Designing a minibinder for a bacterial VapC family toxin

The target is a VapC family toxin from a type II toxin-antitoxin system: MIILDTHTLIWFIMNDVKLSNNAKKLVVSSEAVFVSVATLWEIAIKMSIGKLSLDGDFDDLFPAQLLANELKVLPIHVDHLSQVSQLPLHHRDPFDRLIIAQGMVENMPIISRDAAFDAYPVKRIW

The starting binder is: DDDDSSRSEADRASLRIAAAAFALFVRPRNGDPSDPEELALRYETDDDAYREAMREMAEWIAETD

The two are predicted to dock like this:
């Protein structure tokens, strides 16, 4: 089981060259690939305020993309919130901190280009 | 646009916990509990606190390029 960070999901959906070949292979070949509700929330907000533009509205695009790529949505639980409260401050996006906390609590590797994740006790794959 | 009743209760609960995480990490407020479980309960039951956190998060995203 693996979890994608926000940029990984965006680059995968856009078929962007910034997605590493290893990450692309893992997303396609893994039996259970998760996307956090935190990622979907960040994308929805960015699209609503014009900071992110994709081909289509959030409500049209993301249900279809999750289904087509067999991506599972990872809910956020209180245990994840408790873990966030304990993370050291390494100048991180609050959405990324939630994803890191979920990776720690659920024992999931995180597909992320951001080496700053390595400061936390999570497995990062790129 | 059609079947809003098909939206997952788990997704809505997750958003309230995410709002609590934003309040805890990005903008701690006087009066919010410091205990994560109590904080999550606050945002589960207090629609005004939840809506304020959503507004503040959108502002935070707009301010950070």

Every structure and every change in binding here is a computer prediction, with no laboratory measurement behind it.

Candidate 1. We try Leu15→Ala, Ile17→Leu and Phe25→Trp, and predicted affinity worsens. All three sit in the binder's first helix, where Leu15 rests on the target's Val37 and Trp41, Ile17 on its Ile76, His77 and Leu81, and Phe25 on its Leu89, Pro94 and Arg97. The variant has no reliable placement, and we cannot tell which change is responsible.

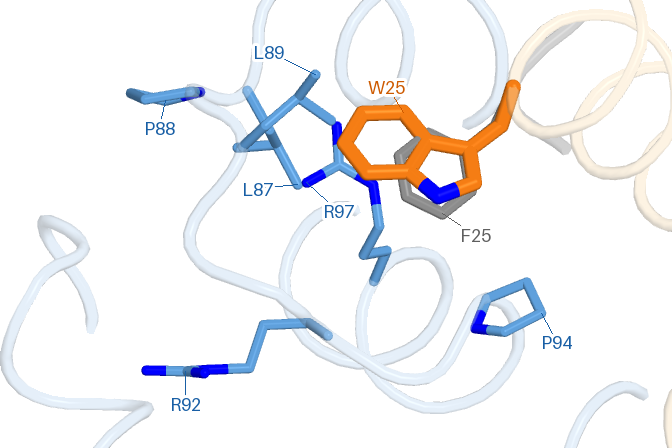
Phe25→Trp overlaid on the earlier pose near target Leu89, Pro94 and Arg97, with the old side chain gray, the new one orange and the target's residues blue. Only one of the repeated predictions is pictured each time, with dashes for its possible hydrogen bonds; some don't hold up in repeat predictions, and the text doesn't count them.

Candidate 2. Compared with the incumbent, still the starting design, the binder carrying Asp11→Gln shows a loss of predicted affinity. This first-helix aspartate only grazes the target's Val37 and Val73, yet with glutamine the binding position becomes uncertain. Such faint contacts don't explain the loss.

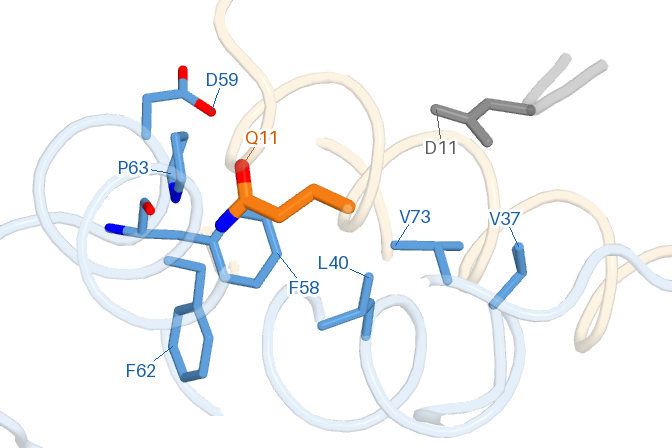
Asp11→Gln overlaid on the earlier pose near target Val37, Leu40 and Val73.

Candidate 3. After Asp4→Leu and Leu15→Ala, the modelled interface is less stable, and no dependable pose emerges. Asp4, in the binder's opening loop, has no lasting contact to lose. Suspicion falls on Leu15, since alanine offers much less greasy surface to the target's Val37 and Trp41.

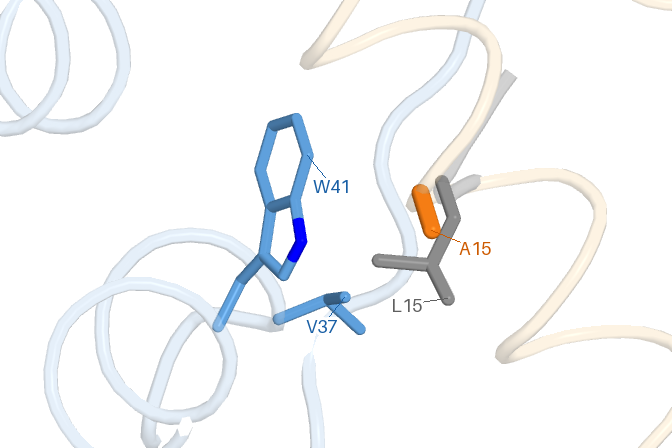
Leu15→Ala beside target Val37 and Trp41.

Candidate 4. With Asp1→Ser and Leu15→Ala, interaction with the target is predicted to be disfavoured. The binder's Asp1 also makes no regular contact, and again the complex cannot be placed reliably. Leu15→Ala is the common thread, though it has so far always had company.

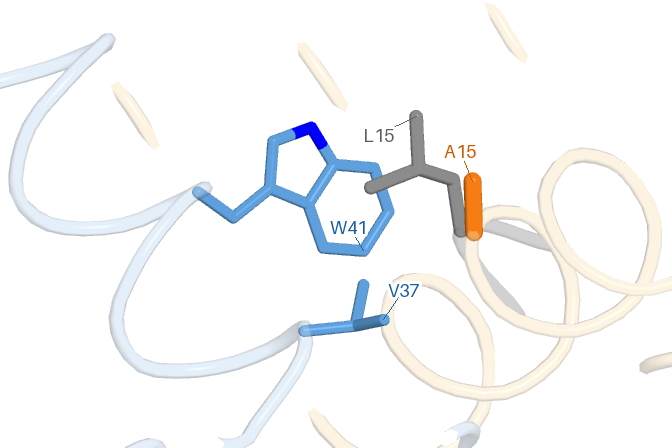
Leu15→Ala with target Val37 and Trp41.

Candidate 5. For Ala10→Asp with Pro28→Glu, computed affinity is higher than the incumbent's. Both lie in the first helix, and neither originally holds the target. Asp10 stays free, while Glu28 forms a salt bridge with the target's Arg97, and packing shifts elsewhere. That charge pair is a plausible reason, though the two changes are not tested apart. Both carry forward in the new incumbent.

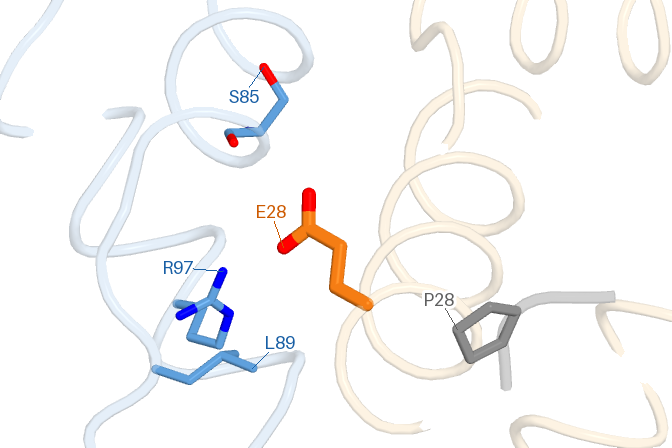
Pro28→Glu near target Ser85, Leu89 and Arg97, with the old binder overlaid on the new pose.

Candidate 6. The variant with Asp11→Glu and Ile61→Ser is expected to bind less avidly than the incumbent. Ile61, in the binder's third helix, nestles among the target's Trp41, Glu42, Ile45, Lys46 and Phe95, and its backbone hydrogen-bonds to target Lys51. Small, polar serine merely brushes this patch, and binder Asp65 loses its salt bridge to Lys51. Lost packing probably matters, but Glu11 also gives up the aspartate's faint contacts.

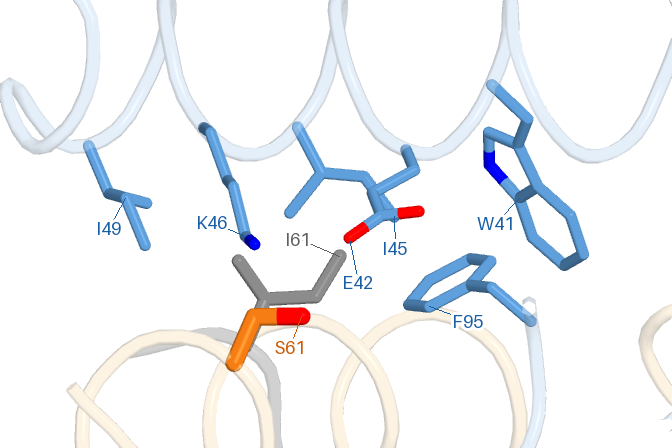
Ile61→Ser among target Trp41, Glu42, Ile45, Lys46 and Phe95.

Candidate 7. Next comes Ile17→Trp, and predicted affinity worsens sharply. The binder's isoleucine fits against the target's Ile76, His77, Val78 and Leu81. Tryptophan is hydrophobic too, but it leaves no trustworthy pose, suggesting that its broad, rigid rings don't fit here.

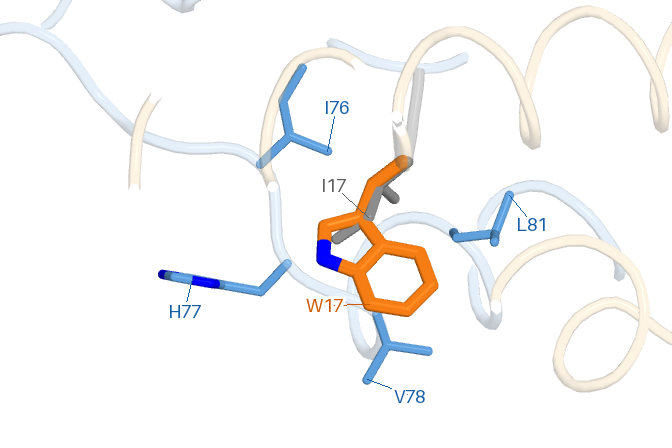
Ile17→Trp beside target Ile76, His77, Val78 and Leu81.

Candidate 8. Against the incumbent, the binder carrying Arg7→Phe shows a gain in predicted affinity. The arginine, in the opening loop, has no settled contact. Phenylalanine lies against the target's Val37, Leu40, Trp41, Ala44 and Phe58, a nonpolar patch that suits an aromatic ring. Next door, binder Ser6 now touches Phe58 and hydrogen-bonds to target Asp59. The ring seems to anchor the loop, and this variant becomes the incumbent.

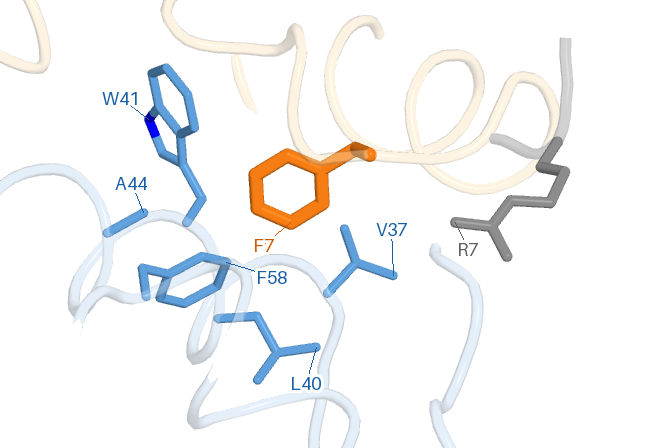
Arg7→Phe among target Val37, Leu40, Trp41, Ala44 and Phe58, with the old binder overlaid on the new pose.

Candidate 9. The interface after Ala19→Ser is computed to be less stable. Neither residue keeps contact with the target, although binder Ala58 slips off the target's Ile45. Serine favours helices less than alanine and might unsettle the first helix, but the contacts give no clear explanation.

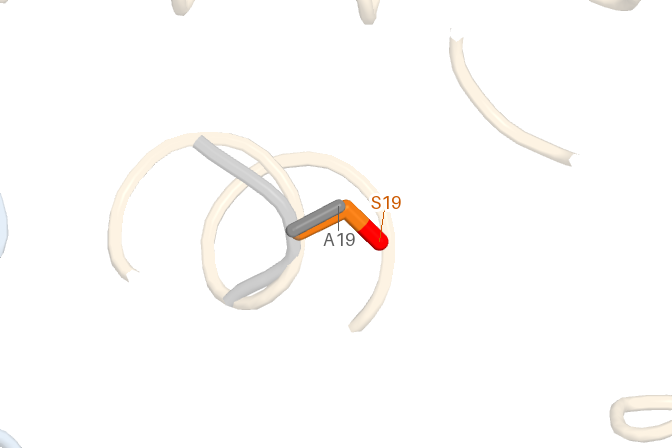
Ala19→Ser, with no target residue close enough to draw.

Candidate 10. Under Leu15→Ala alone, the predicted interaction is strongly disfavoured. Alanine scarcely reaches the target's Val37 and Trp41. The binder's Ala18 and Ala19 now meet Trp41, but its Phe7 loses that contact, and its Ser6 lets go of target Phe58 and Asp59. Leucine's bulk apparently supports both the helix's seating and the nearby loop.

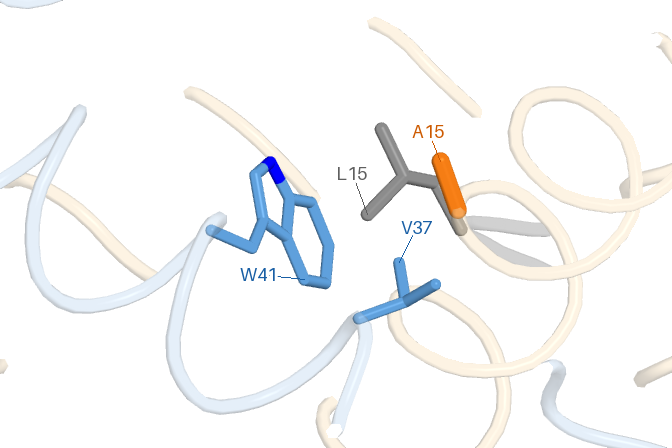
Leu15→Ala next to target Val37 and Trp41.

Candidate 11. With Phe25→Glu, Trp60→Phe and Ile61→Tyr, modelled affinity is far lower than the incumbent's, and the pose is unresolved. The binder's Phe25 covers target Arg92, Pro94 and Arg97, and its Trp60 covers target Asp93, Pro94 and Phe95. We have removed one ring beside Pro94, shrunk the other and enlarged the closely packed residue 61. Any of these could hurt.

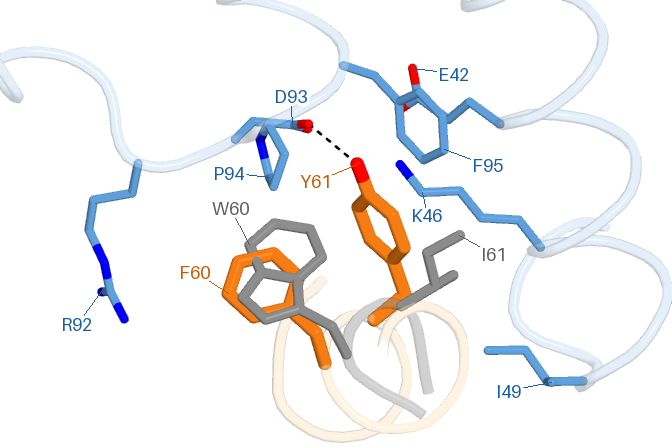
Ile61→Tyr and Trp60→Phe near target Glu42, Lys46, Asp93, Pro94 and Phe95.

Candidate 12. The Pro36→Trp variant is expected to bind much less avidly than the incumbent. This compact proline in the binder's second helix sits against the target's Leu81 and Ser85. With tryptophan, no convincing arrangement appears, perhaps through crowding or because proline helps shape the helix.

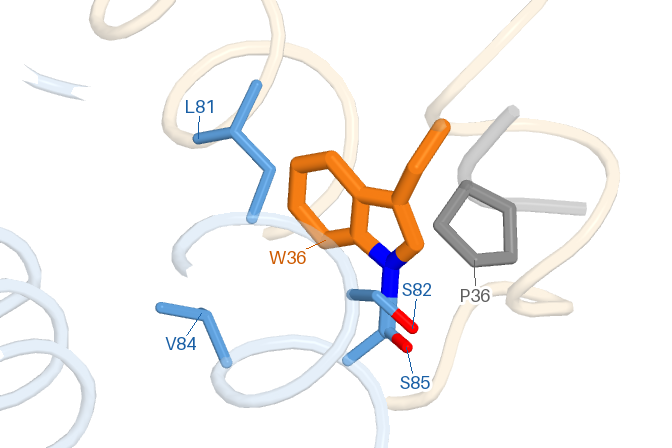
Pro36→Trp beside target Leu81, Ser82, Val84 and Ser85.

Candidate 13. We combine Asp3→Leu, Phe25→Trp and Glu59→Arg, and predicted affinity improves. Loop residue 3 stays on the target's Ile45, now with a better-matched nonpolar side chain, and gains a backbone hydrogen bond to target Trp41. Trp25 presents a larger ring to the same partners, target Arg92, Pro94 and Arg97. Third-helix residue 59 has no steady partner either way. We cannot divide the credit, and all three join the incumbent. Evidently Trp25, also present in candidate 1, can be accommodated.

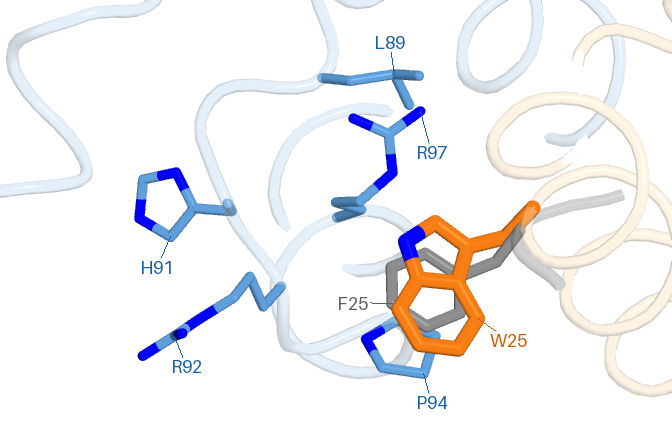
Phe25→Trp beside target Arg92, Pro94 and Arg97.

Candidate 14. Relative to the incumbent, Ile17→Trp with Ala58→Leu brings a large loss of predicted affinity and no credible pose. The binder's Ile17 lies on target Ile76, His77 and Leu81, while its third-helix Ala58 just skims target Trp41 and Ile45. Trp17 was very costly alone and may account for this, leaving Leu58 unjudged.

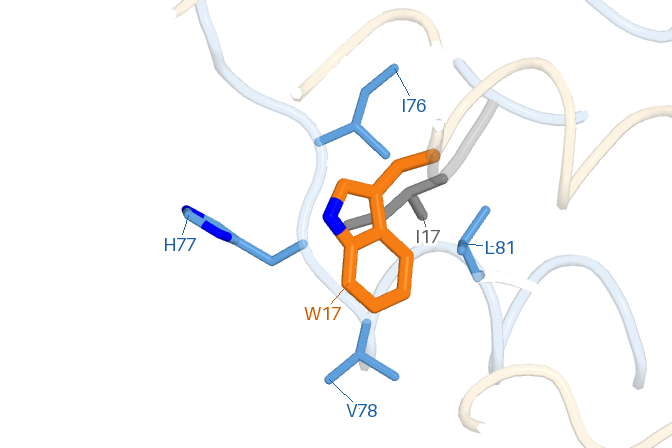
Ile17→Trp near target Ile76, His77, Val78 and Leu81.

Candidate 15. After Ala40→Gly and Thr64→Phe, the modelled interface is far less stable, with no clear placement. Second-helix Ala40 only lightly touches the target's Val78 and Leu81, as third-helix Thr64 does its Lys51. Glycine could loosen a helix, and phenylalanine could be awkward at this edge, but these contacts settle neither idea.

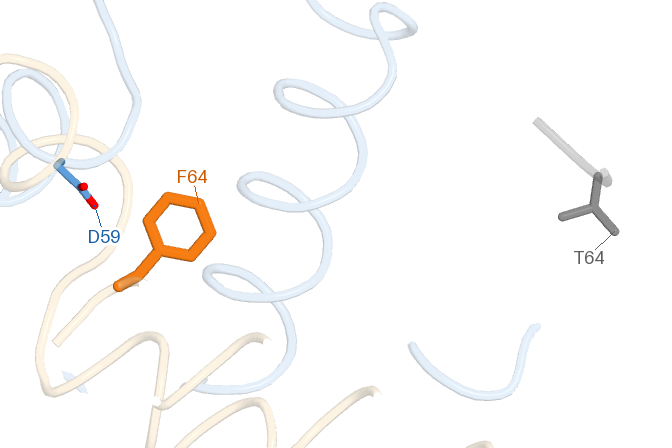
Thr64→Phe overlaid on the earlier pose near target Asp59.

Candidate 16. With Ser5→Arg, binding is predicted to be disfavoured. This loop position finds no lasting partner before or after. Some contacts appear elsewhere, but the binder's Leu3 loses its hydrogen bond to target Trp41, and its Ser14 leaves target Pro75. The cost may be indirect, through a shifted loop.

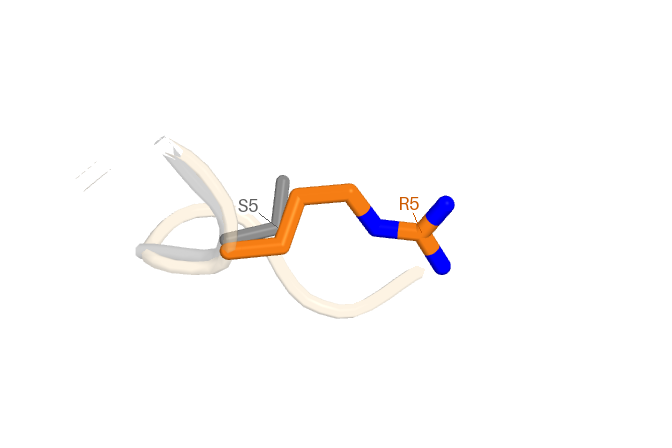
Ser5→Arg, with no target residue within drawing range.

Candidate 17. For Leu15→Ala on the present incumbent, computed affinity is much lower. Alanine keeps contact with the target's Trp41 but loses its Val37. In the loop, binder Leu3 loses its hydrogen bond and binder Phe7 leaves target Ala44. As in candidate 10, shortening this side chain seems to disturb its neighbours too.

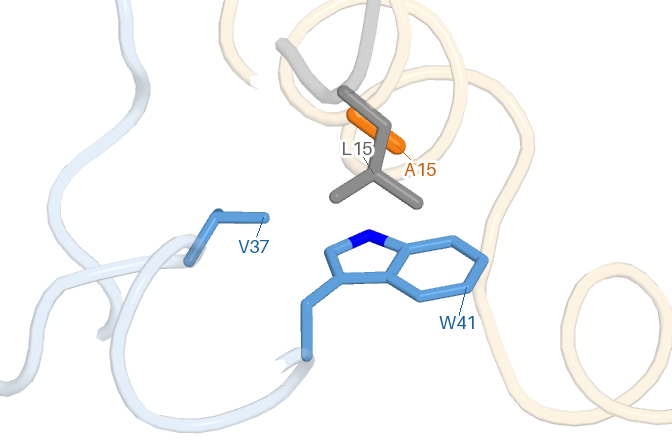
Leu15→Ala alongside target Val37 and Trp41.

The best design is candidate 13, predicted to bind far better than the start, with a confidently modelled interface. It carries Asp3→Leu, Arg7→Phe, Ala10→Asp, Phe25→Trp, Pro28→Glu and Glu59→Arg.

Its sequence is: DDLDSSFSEDDRASLRIAAAAFALWVRERNGDPSDPEELALRYETDDDAYREAMREMARWIAETD

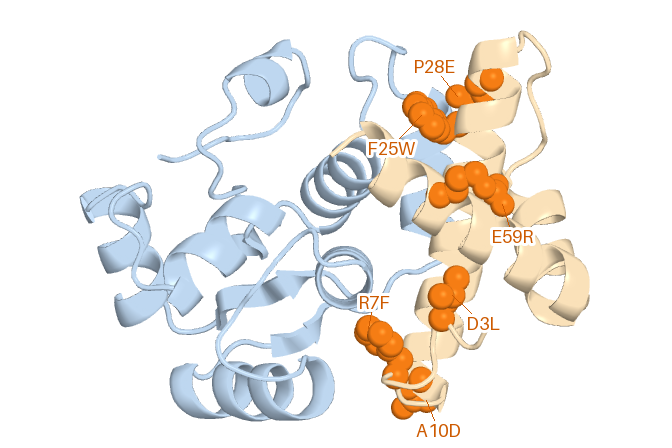
The whole final complex, with the target pale blue, the binder pale orange and side chains that differ from the start as orange spheres.

So what does this target want? The predictions favour hydrophobic cover around its Val37 and Trp41, most clearly from an aromatic ring at binder position 7 and a full-sized leucine at 15. Along its Ile76 to Ser85 stretch, they favour keeping the binder's Ile17 and compact Pro36, with Ser14 hydrogen-bonding to the Ile76 backbone.

With less certainty, because these changes come in groups, they favour rings at binder positions 25 and 60 around target Pro94, isoleucine at 61 and leucine at 3 against target Ile45, and an acid at 28 facing target Arg97. They argue against alanine at binder position 15 and tryptophan at 17 or 36. They also advise care at positions 5, 11 and 19, where changes lower predicted affinity despite little or no direct contact.